# Shaping a nanobody against the toxin YafQ

A glutamate projects from a helix of YafQ, a bacterial mRNA interferase toxin, and meets the starting nanobody in several ways at once: it lies against a phenylalanine, accepts a hydrogen bond from a serine and pairs with an arginine. Nearby, the target presents tyrosines, leucines and its N-terminal methionine.

Target sequence: MRTIEYSTRFKKDYKRESKGQYRKTLDADLEAVLSLLLSDTPLPTKYKDHILIGNWGNYRECHIKPDLLLIYQLPDENTLSLARLGSHSELFS

Starting nanobody: EVQLVESGGGLVQPGGSLTLSCAASGSISGIKMMAWYRQAPGKKRELVAGIFKSGRTVYMDSVKGRFTISRDNAKNSVYLQMNSLRAEDTAVYYCAAIRWSASDIADYWGQGTLVTVSS

The two are predicted to dock like this:
């Protein structure tokens, strides 16, 4: 299992989303996906988990909701690094 | 700020059992997950078991079926019941709290409690 690390950008993203449209479900949704990632359990198909390319090489993205994305990295066997949290337009515009 | 105090470590023979306890105090309302980590000499610290605010649990593969994490919300405490102990379980065990809120995201750690499994 893995130690969780948080980027400065993730912390800001979480603060924004905790006050946004998904505020009532955010913590539960994060808990569900983190429990799987921490234990190296494959994410169910609904998360549409995939690798990113280009400037985001070696990062992964999954869909906590259809337009609420978690960008994360597995930099080694003992680390889960949380990079970004937000809508597609927030993260890729 | 969160303060964590571990207890329950000690020397035990292979096949034996121990219960670790961790009491949390301070700014505990933002704690989303309590966990036990362990670190053996010369190795990286690894997550052993965790329990989320909802009660959902996670376990490392090598301890599934032998270790059980539980929580007592009235005492703000988390426990690790360790059964069928093996020599490879020898490590310093750390309680950790993962706190995140709109104002703060931080991890807090206890001082550790030594578990030695030896005949």
């Amino acid at each position: 299992m893995r130690t969780i690390e948080y980027s400065t950008r993730f912390k800001k993203d979480y603060k924004r989303e905790s006050k946004g449209q998904y505020r009532k479900t955010l913590d539960a949704d994060l808990e569900a996906v983190l429990s799987l990632l921490l234990s190296d359990t494959p994410l169910p198909t609904k998360y549409k988990d995939h690798i990113l390319i280009g400037n985001w090489g070696n990062y992964r993205e999954c869909h906590i909701k259809p337009d609420l994305l978690l960008i994360y990295q597995l930099p080694d066997e003992n680390t889960l690094s949380l990079a970004r949290l937000g809508s597609h337009s927030e993260l890729f515009s | 700020e969160v303060q964590l105090v571990e207890s329950g470590g000690g020397l035990v023979q292979p096949g034996g059992s121990l219960t670790l306890s961790c009491a949390a105090s301070g700014s505990i309302s933002g704690i989303k997950m309590m966990a036990w980590y362990r670190q053996a000499p010369g190795k990286k610290r690894e997550l052993v078991a965790g329990i989320f605010k909802s009660g959902r649990t996670v376990y490392m593969d090598s301890v599934k079926g032998r270790f059980t994490i539980s929580r007592d919300n009235a005492k703000n405490s988390v426990y690790l019941q360790m059964n069928s102990l093996r020599a490879e379980d020898t490590a310093v065990y750390y309680c950790a709290a993962i706190r995140w809120s709109a104002s703060d995201i931080a991890d807090y750690w206890g001082q550790g409690t030594l578990v030695t499994v030896s005949s």

Residues are numbered sequentially along each chain, with no antibody numbering scheme. Each round applies one or more swaps to the baseline, the best design so far. Every structure here, like every gain, loss or tie, is a computed estimate rather than a measurement.

## 1. F52V

F52V in CDR2 is strongly disfavored by the calculation and is dropped. The original ring lies against E31, L34 and S35 on a target helix, whereas the valine variant cannot be placed with confidence. A short, branched side chain probably fails to span that surface.

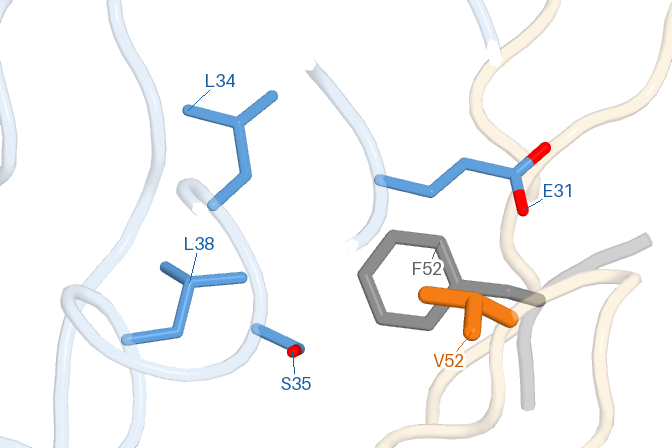
F52V beside target E31, L34, S35 and L38, with the old side chain gray, the new one orange and target residues blue. Here and below, any dashes link polar atoms that lie close in one sampled model; the text follows the consensus of the predictions, so the two can differ.

## 2. A102S

A102S in CDR3 leaves predicted binding about level, so alanine stays. Alanine only grazes target Y14, K15, S18 and K19, while serine settles against K15. Elsewhere, the backbone of binder R99 gains a hydrogen bond to target Y6, and binder I105 leaves target K11. These small shifts may offset one another.

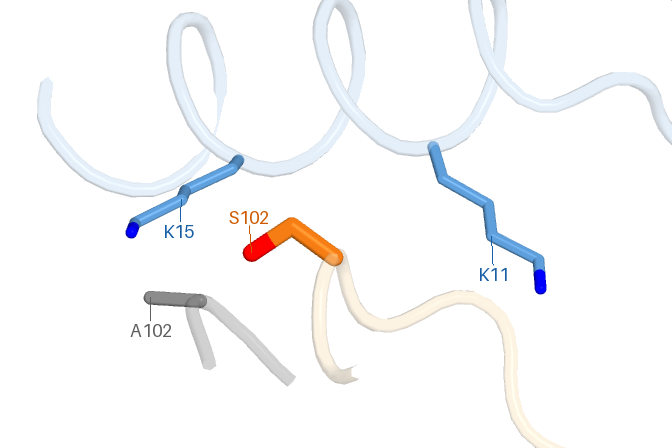
A102S near target K11 and K15, with the old binder laid onto the new pose.

## 3. F52T

F52T gives a far poorer predicted binder and is discarded. No reliable pose emerges once the ring covering target E31, L34 and S35 is gone. Threonine resembles valine in shape, and its hydroxyl apparently cannot make up for the missing aromatic surface.

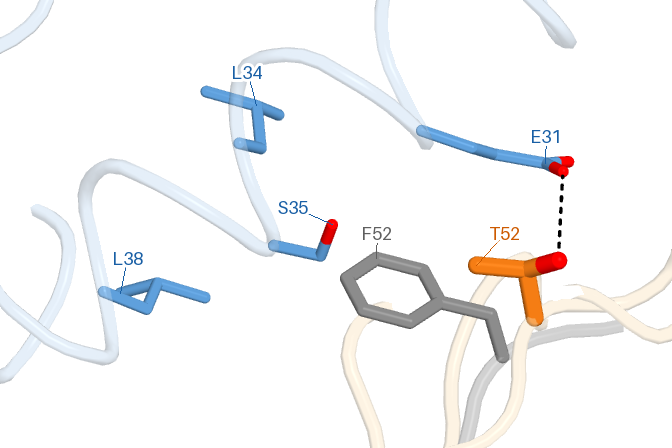
F52T beside target E31, L34, S35 and L38.

## 4. F52Y/K53H/I105W

F52Y/K53H/I105W ranks lower, and the baseline stands. Binder Y52 hydrogen-bonds to the backbone of target S35 but loses L34, and H53 skims target E31 much as lysine does. In CDR3, W105 adds target F10 and L82 to its neighbors, while binder W100 loses target Y6. The tryptophans may compete for space, but the decline cannot be assigned to any one swap.

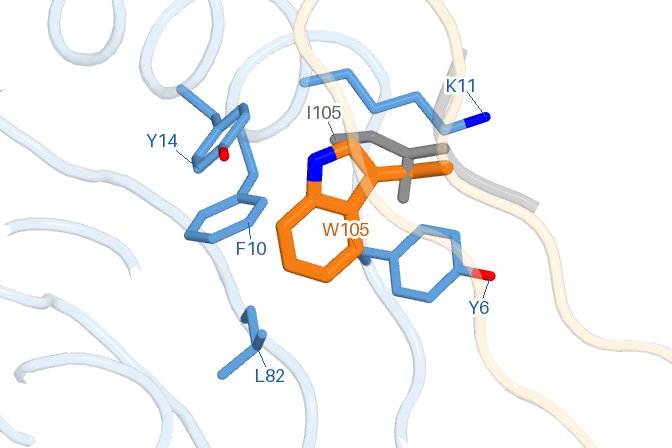
I105W among target Y6, F10, K11, Y14 and L82.

## 5. K53N

The calculation is indifferent to K53N, and lysine remains. Either side chain at this CDR2 position merely brushes target E31. Binder R99 gains a backbone hydrogen bond to target Y6 and binder W100 reaches target F10, yet these additions bring no evident benefit.

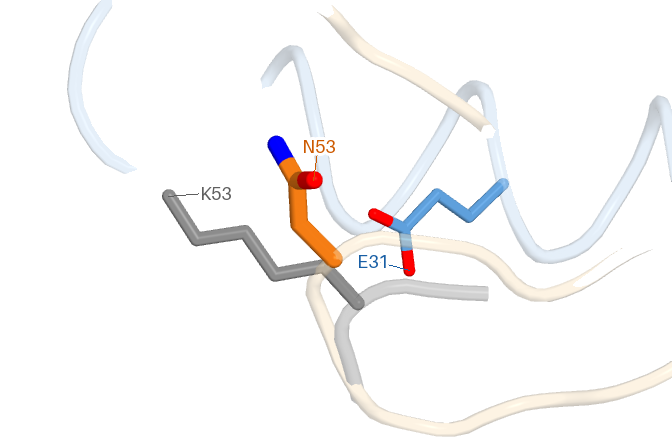
K53N near target E31.

## 6. W100M

With W100M in CDR3, predicted binding is stronger, and the variant becomes the baseline. Tryptophan contacts target Y6, Y14 and L34. Methionine keeps the tyrosines and gives up L34, while binder D107 comes to rest against Y6. A flexible, nonpolar thioether may fit these aromatic rings more comfortably than a rigid indole, even with a shorter reach.

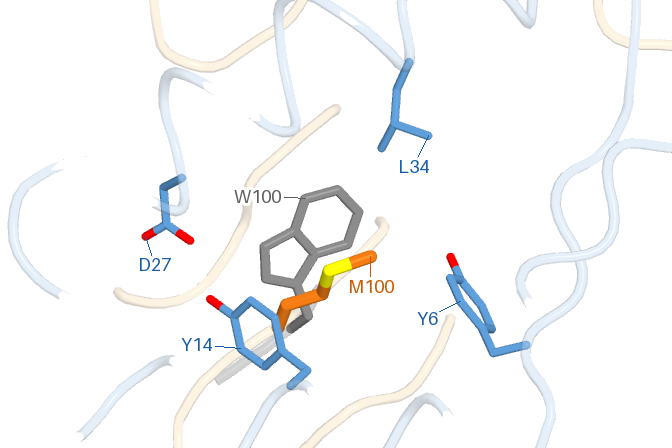
W100M with target Y6, Y14, D27 and L34.

## 7. Y59F

Y59F ranks alongside the baseline and is not retained. This CDR2 ring has only glancing contact with target M1, with or without its hydroxyl, which suggests that the group contributes little to recognition.

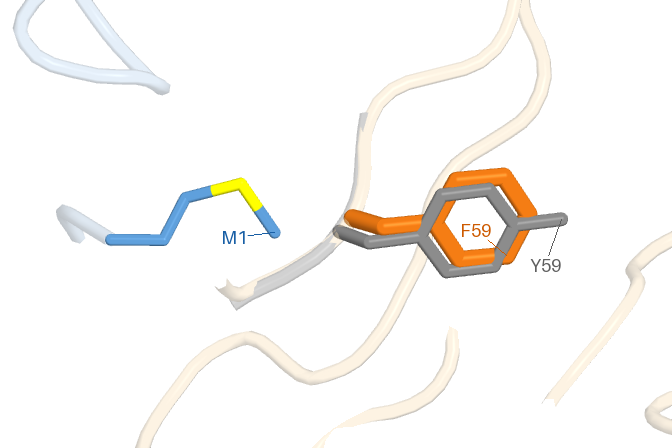
Y59F near target M1.

## 8. K32L/M34S/I105V

K32L/M34S/I105V is favored by the calculation, and all three swaps carry forward. In CDR1, L32 still touches target D27 but cannot keep lysine's salt bridge, and binder K53 now pairs with D27 instead. Binder position 34 has no lasting target contact before or after.

In CDR3, the smaller V105 keeps target K11, Y14 and K15 and adds Y6. Binder I98 also reaches target I4, and binder M100 reaches target F10. The loop may be seating more closely, although no swap is tested alone to establish the cause.

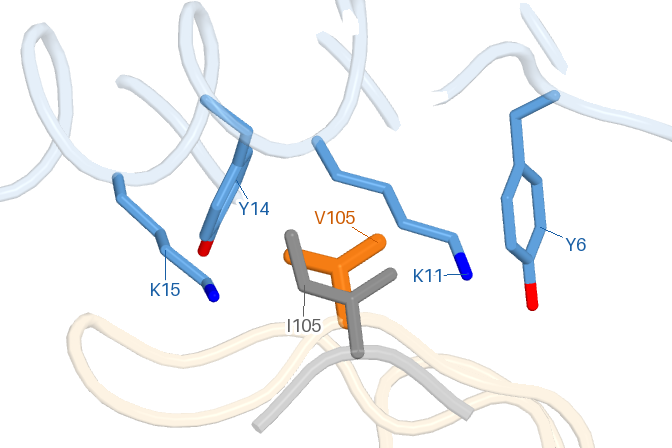
I105V among target Y6, K11, Y14 and K15.

## 9. I98L

I98L makes no appreciable difference to predicted binding, so isoleucine stays. Moving the branch point of this CDR3 side chain shifts its contact from target I4 to Y6, apparently exchanging one nonpolar neighbor for another of similar value.

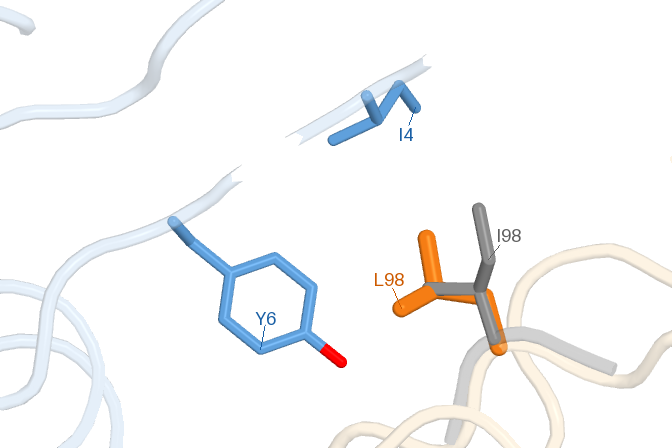
I98L beside target I4 and Y6.

## 10. L32F

L32F is neutral in the calculation and is set aside. Leucine touches only target D27, while phenylalanine extends along the helix to L30, E31 and L34. The adjacent binder M33, however, loses target L38. That loss may cancel the benefit of the ring's wider coverage.

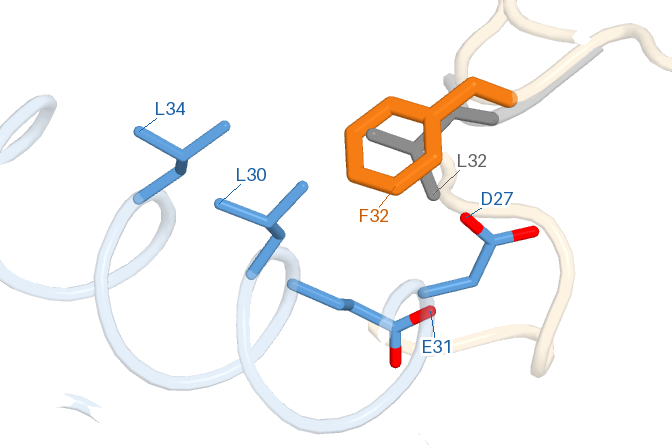
L32F against target D27, L30, E31 and L34.

## 11. A106S

A106S produces a comparable predicted binder, leaving the baseline unchanged. Both small CDR3 residues sit at the fringe of target Y6, and the added hydroxyl finds no steady partner on the target.

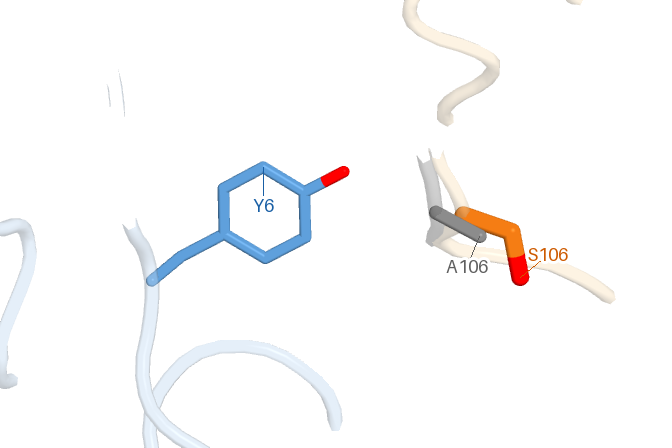
A106S near target Y6.

## 12. V58Y/A102E/A106Y

Predicted binding is much weaker with V58Y/A102E/A106Y, and the set is rejected. In CDR2, Y58 keeps target M1 but trades S35 for L38 and S39, hydrogen-bonding to the L38 backbone. Binder E102 touches target K19, as alanine does, without forming a salt bridge, and Y106 has no stable target contact.

Meanwhile, binder L47 loses target L38 and binder V105 loses target K15. The added bulk may disturb the surrounding fit, but the individual effects cannot be separated.

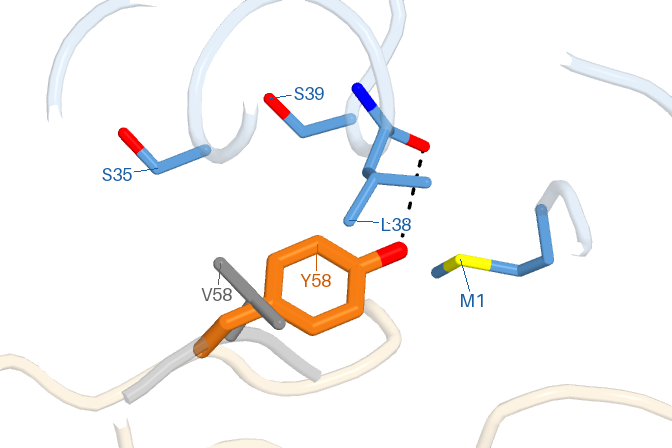
V58Y with target M1, S35, L38 and S39.

## 13. S54K

S54K in CDR2 yields a poorer predicted binder, so serine remains. Serine hydrogen-bonds to target E31 through both backbone and side chain. Lysine keeps the backbone bond and leans on E31 without a salt bridge, while binder R56 gains contact with target S35. A well-placed hydroxyl seems to serve this glutamate better than a positive charge on a long chain.

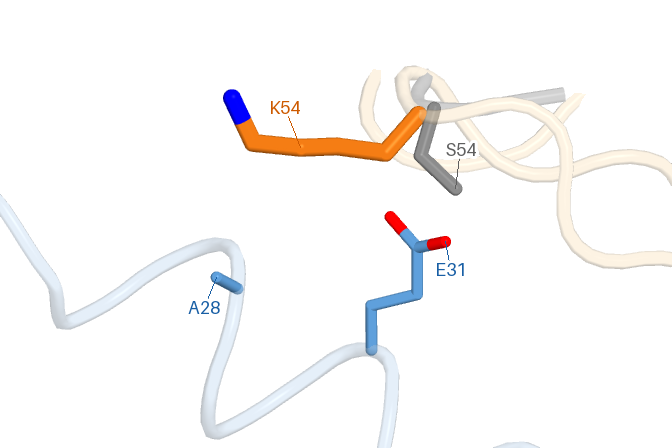
S54K beside target A28 and E31.

## 14. D104E

After D104E the ranking is essentially unchanged, and aspartate stays. The longer CDR3 acid still only skirts target K15, so the opposite charges form no steady pair. Binder V105 loses its contact with K15 at no evident cost.

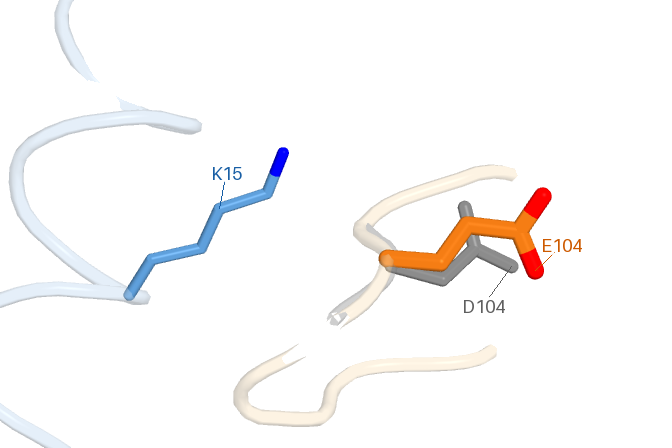
D104E near target K15.

## 15. A102S

A102S, now on the updated baseline, again has a neutral predicted effect and is not kept. Here alanine and serine both rest against target K19, and the hydroxyl adds no hydrogen bond to the target.

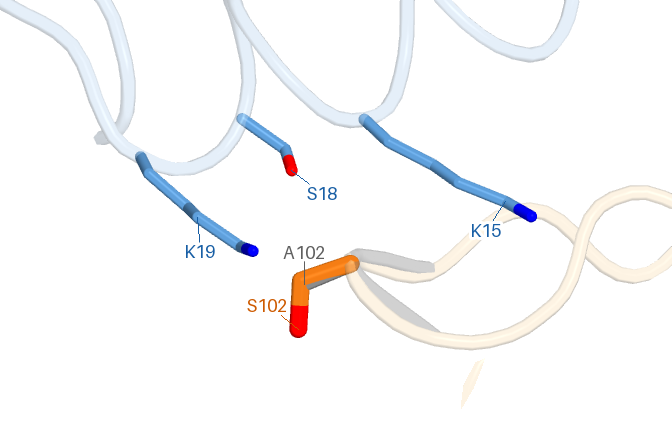
A102S near target K15, S18 and K19.

## 16. F52K

F52K ranks far below the baseline and is dropped. The variant has no trustworthy pose, so its contacts are unknown. Lysine is longer than valine or threonine yet fares similarly, suggesting that the surface formed by target E31, L34 and S35 calls for a broad nonpolar face and that length alone is insufficient.

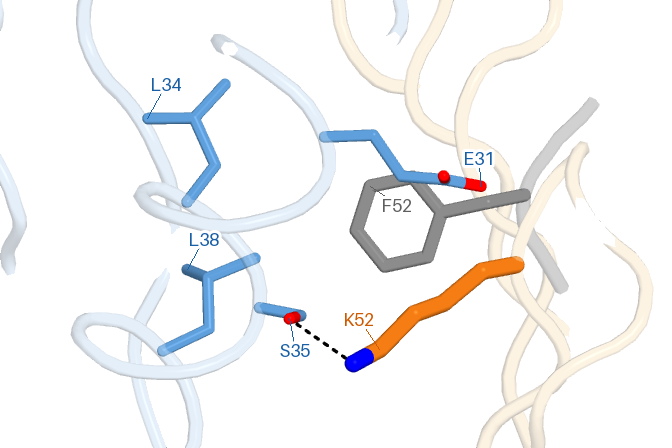
F52K beside target E31, L34, S35 and L38.

## 17. D107T

D107T in CDR3 gives a better predicted binder and joins the baseline. Threonine keeps a side-chain hydrogen bond to target Y6 but gives up aspartate's backbone bond and packing there. Binder A102 and V105 also let go of target K19 and K15, respectively.

The gains lie in the framework: binder Y37 hydrogen-bonds to the backbone of target R2, binder K44 meets target N78, and the backbones of binder L47 and target M1 bond to each other. The uncharged residue may permit a shift that engages the target's N-terminus more fully.

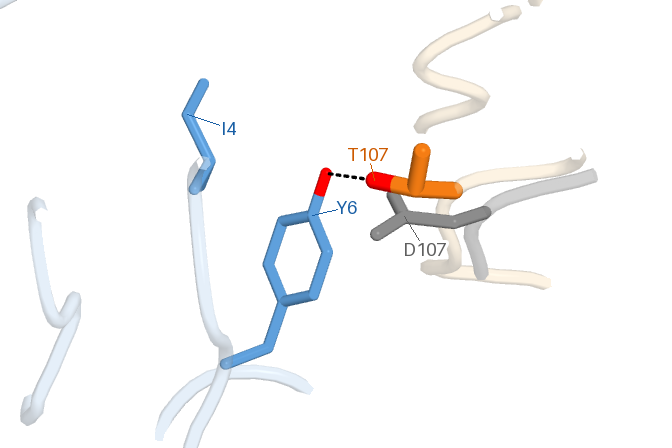
D107T beside target I4 and Y6.

## 18. K53R

K53R roughly ties with the baseline, and lysine is retained. Arginine preserves the salt bridge to target D27, so either cation appears to serve. The backbone bond between binder L47 and target M1 disappears without a clear penalty.

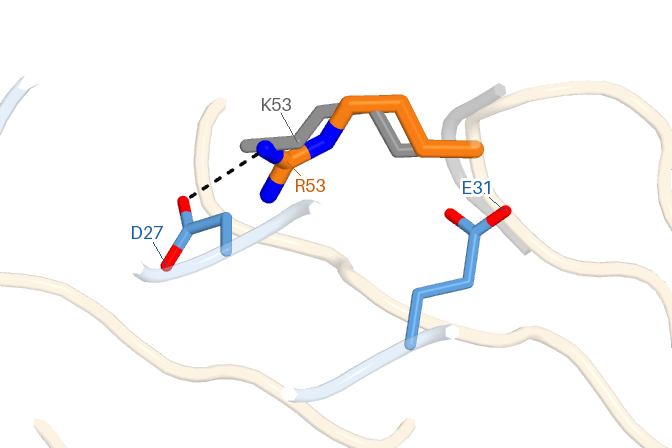
K53R near target D27 and E31.

## 19. F52Y/S54A/S101G

The calculation heavily disfavors F52Y/S54A/S101G, and none of the swaps is kept. Binder Y52 again loses target L34, and A54 retains only the backbone hydrogen bond to target E31. Binder position 101 is peripheral as either serine or glycine.

Binder K53 also loses its salt bridge to target D27, while binder L47 loses target L38 and its backbone bond to M1. A loosened CDR2 is a plausible explanation, though the share of each swap is unresolved.

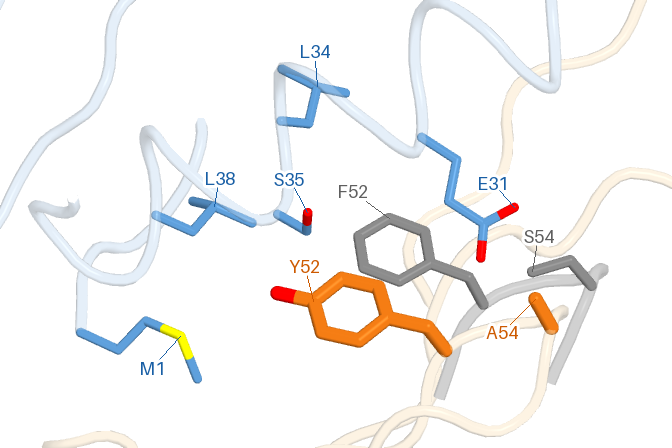
F52Y and S54A with target M1, E31, L34, S35 and L38.

## The resulting design

The best design is the baseline from round 17, carrying K32L/M34S/W100M/I105V/D107T. It ranks far above the starting nanobody, and its interface is predicted with confidence.

Final nanobody: EVQLVESGGGLVQPGGSLTLSCAASGSISGILMSAWYRQAPGKKRELVAGIFKSGRTVYMDSVKGRFTISRDNAKNSVYLQMNSLRAEDTAVYYCAAIRMSASDVATYWGQGTLVTVSS

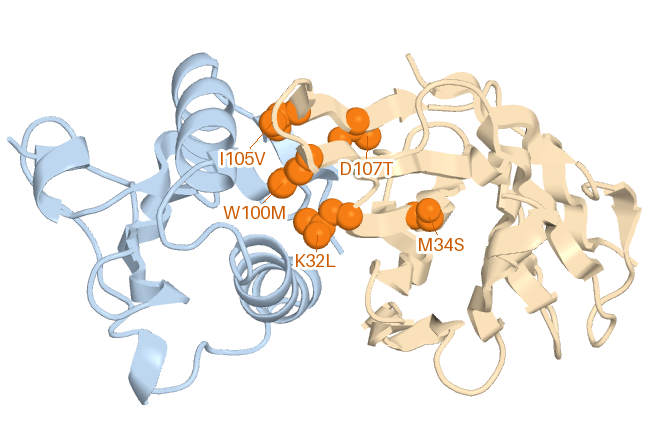
The whole final complex, with the target pale blue, the binder pale orange and side chains that differ from the start shown as orange spheres.

## What YafQ wants from a binder

At the helix bearing target E31, the predictions favor an aromatic face with polar neighbors. Binder F52 covers target E31, L34 and S35, binder S54 hydrogen-bonds to E31, and lysine or arginine at binder position 53 pairs with target D27.

Around target Y6, F10 and Y14, they favor moderately sized nonpolar side chains in CDR3: methionine at 100 and, as part of a combined change, valine at 105. Threonine at 107 supplies an uncharged hydrogen-bonding partner for Y6. Binder Y37, L47, V58 and M60 complete the interface around the target's N-terminus, while modest changes at peripheral binder positions 59, 102, 104 and 106 make little difference.

The predictions argue against valine, threonine or lysine at binder position 52, and against lysine at 54. Tyrosine at 52, 58 or 106 and tryptophan at 105 also deserve caution, although they appear only within disfavored combinations. On this surface, a larger side chain can reach more of the target without improving predicted binding, often while a neighbor loses its own contact.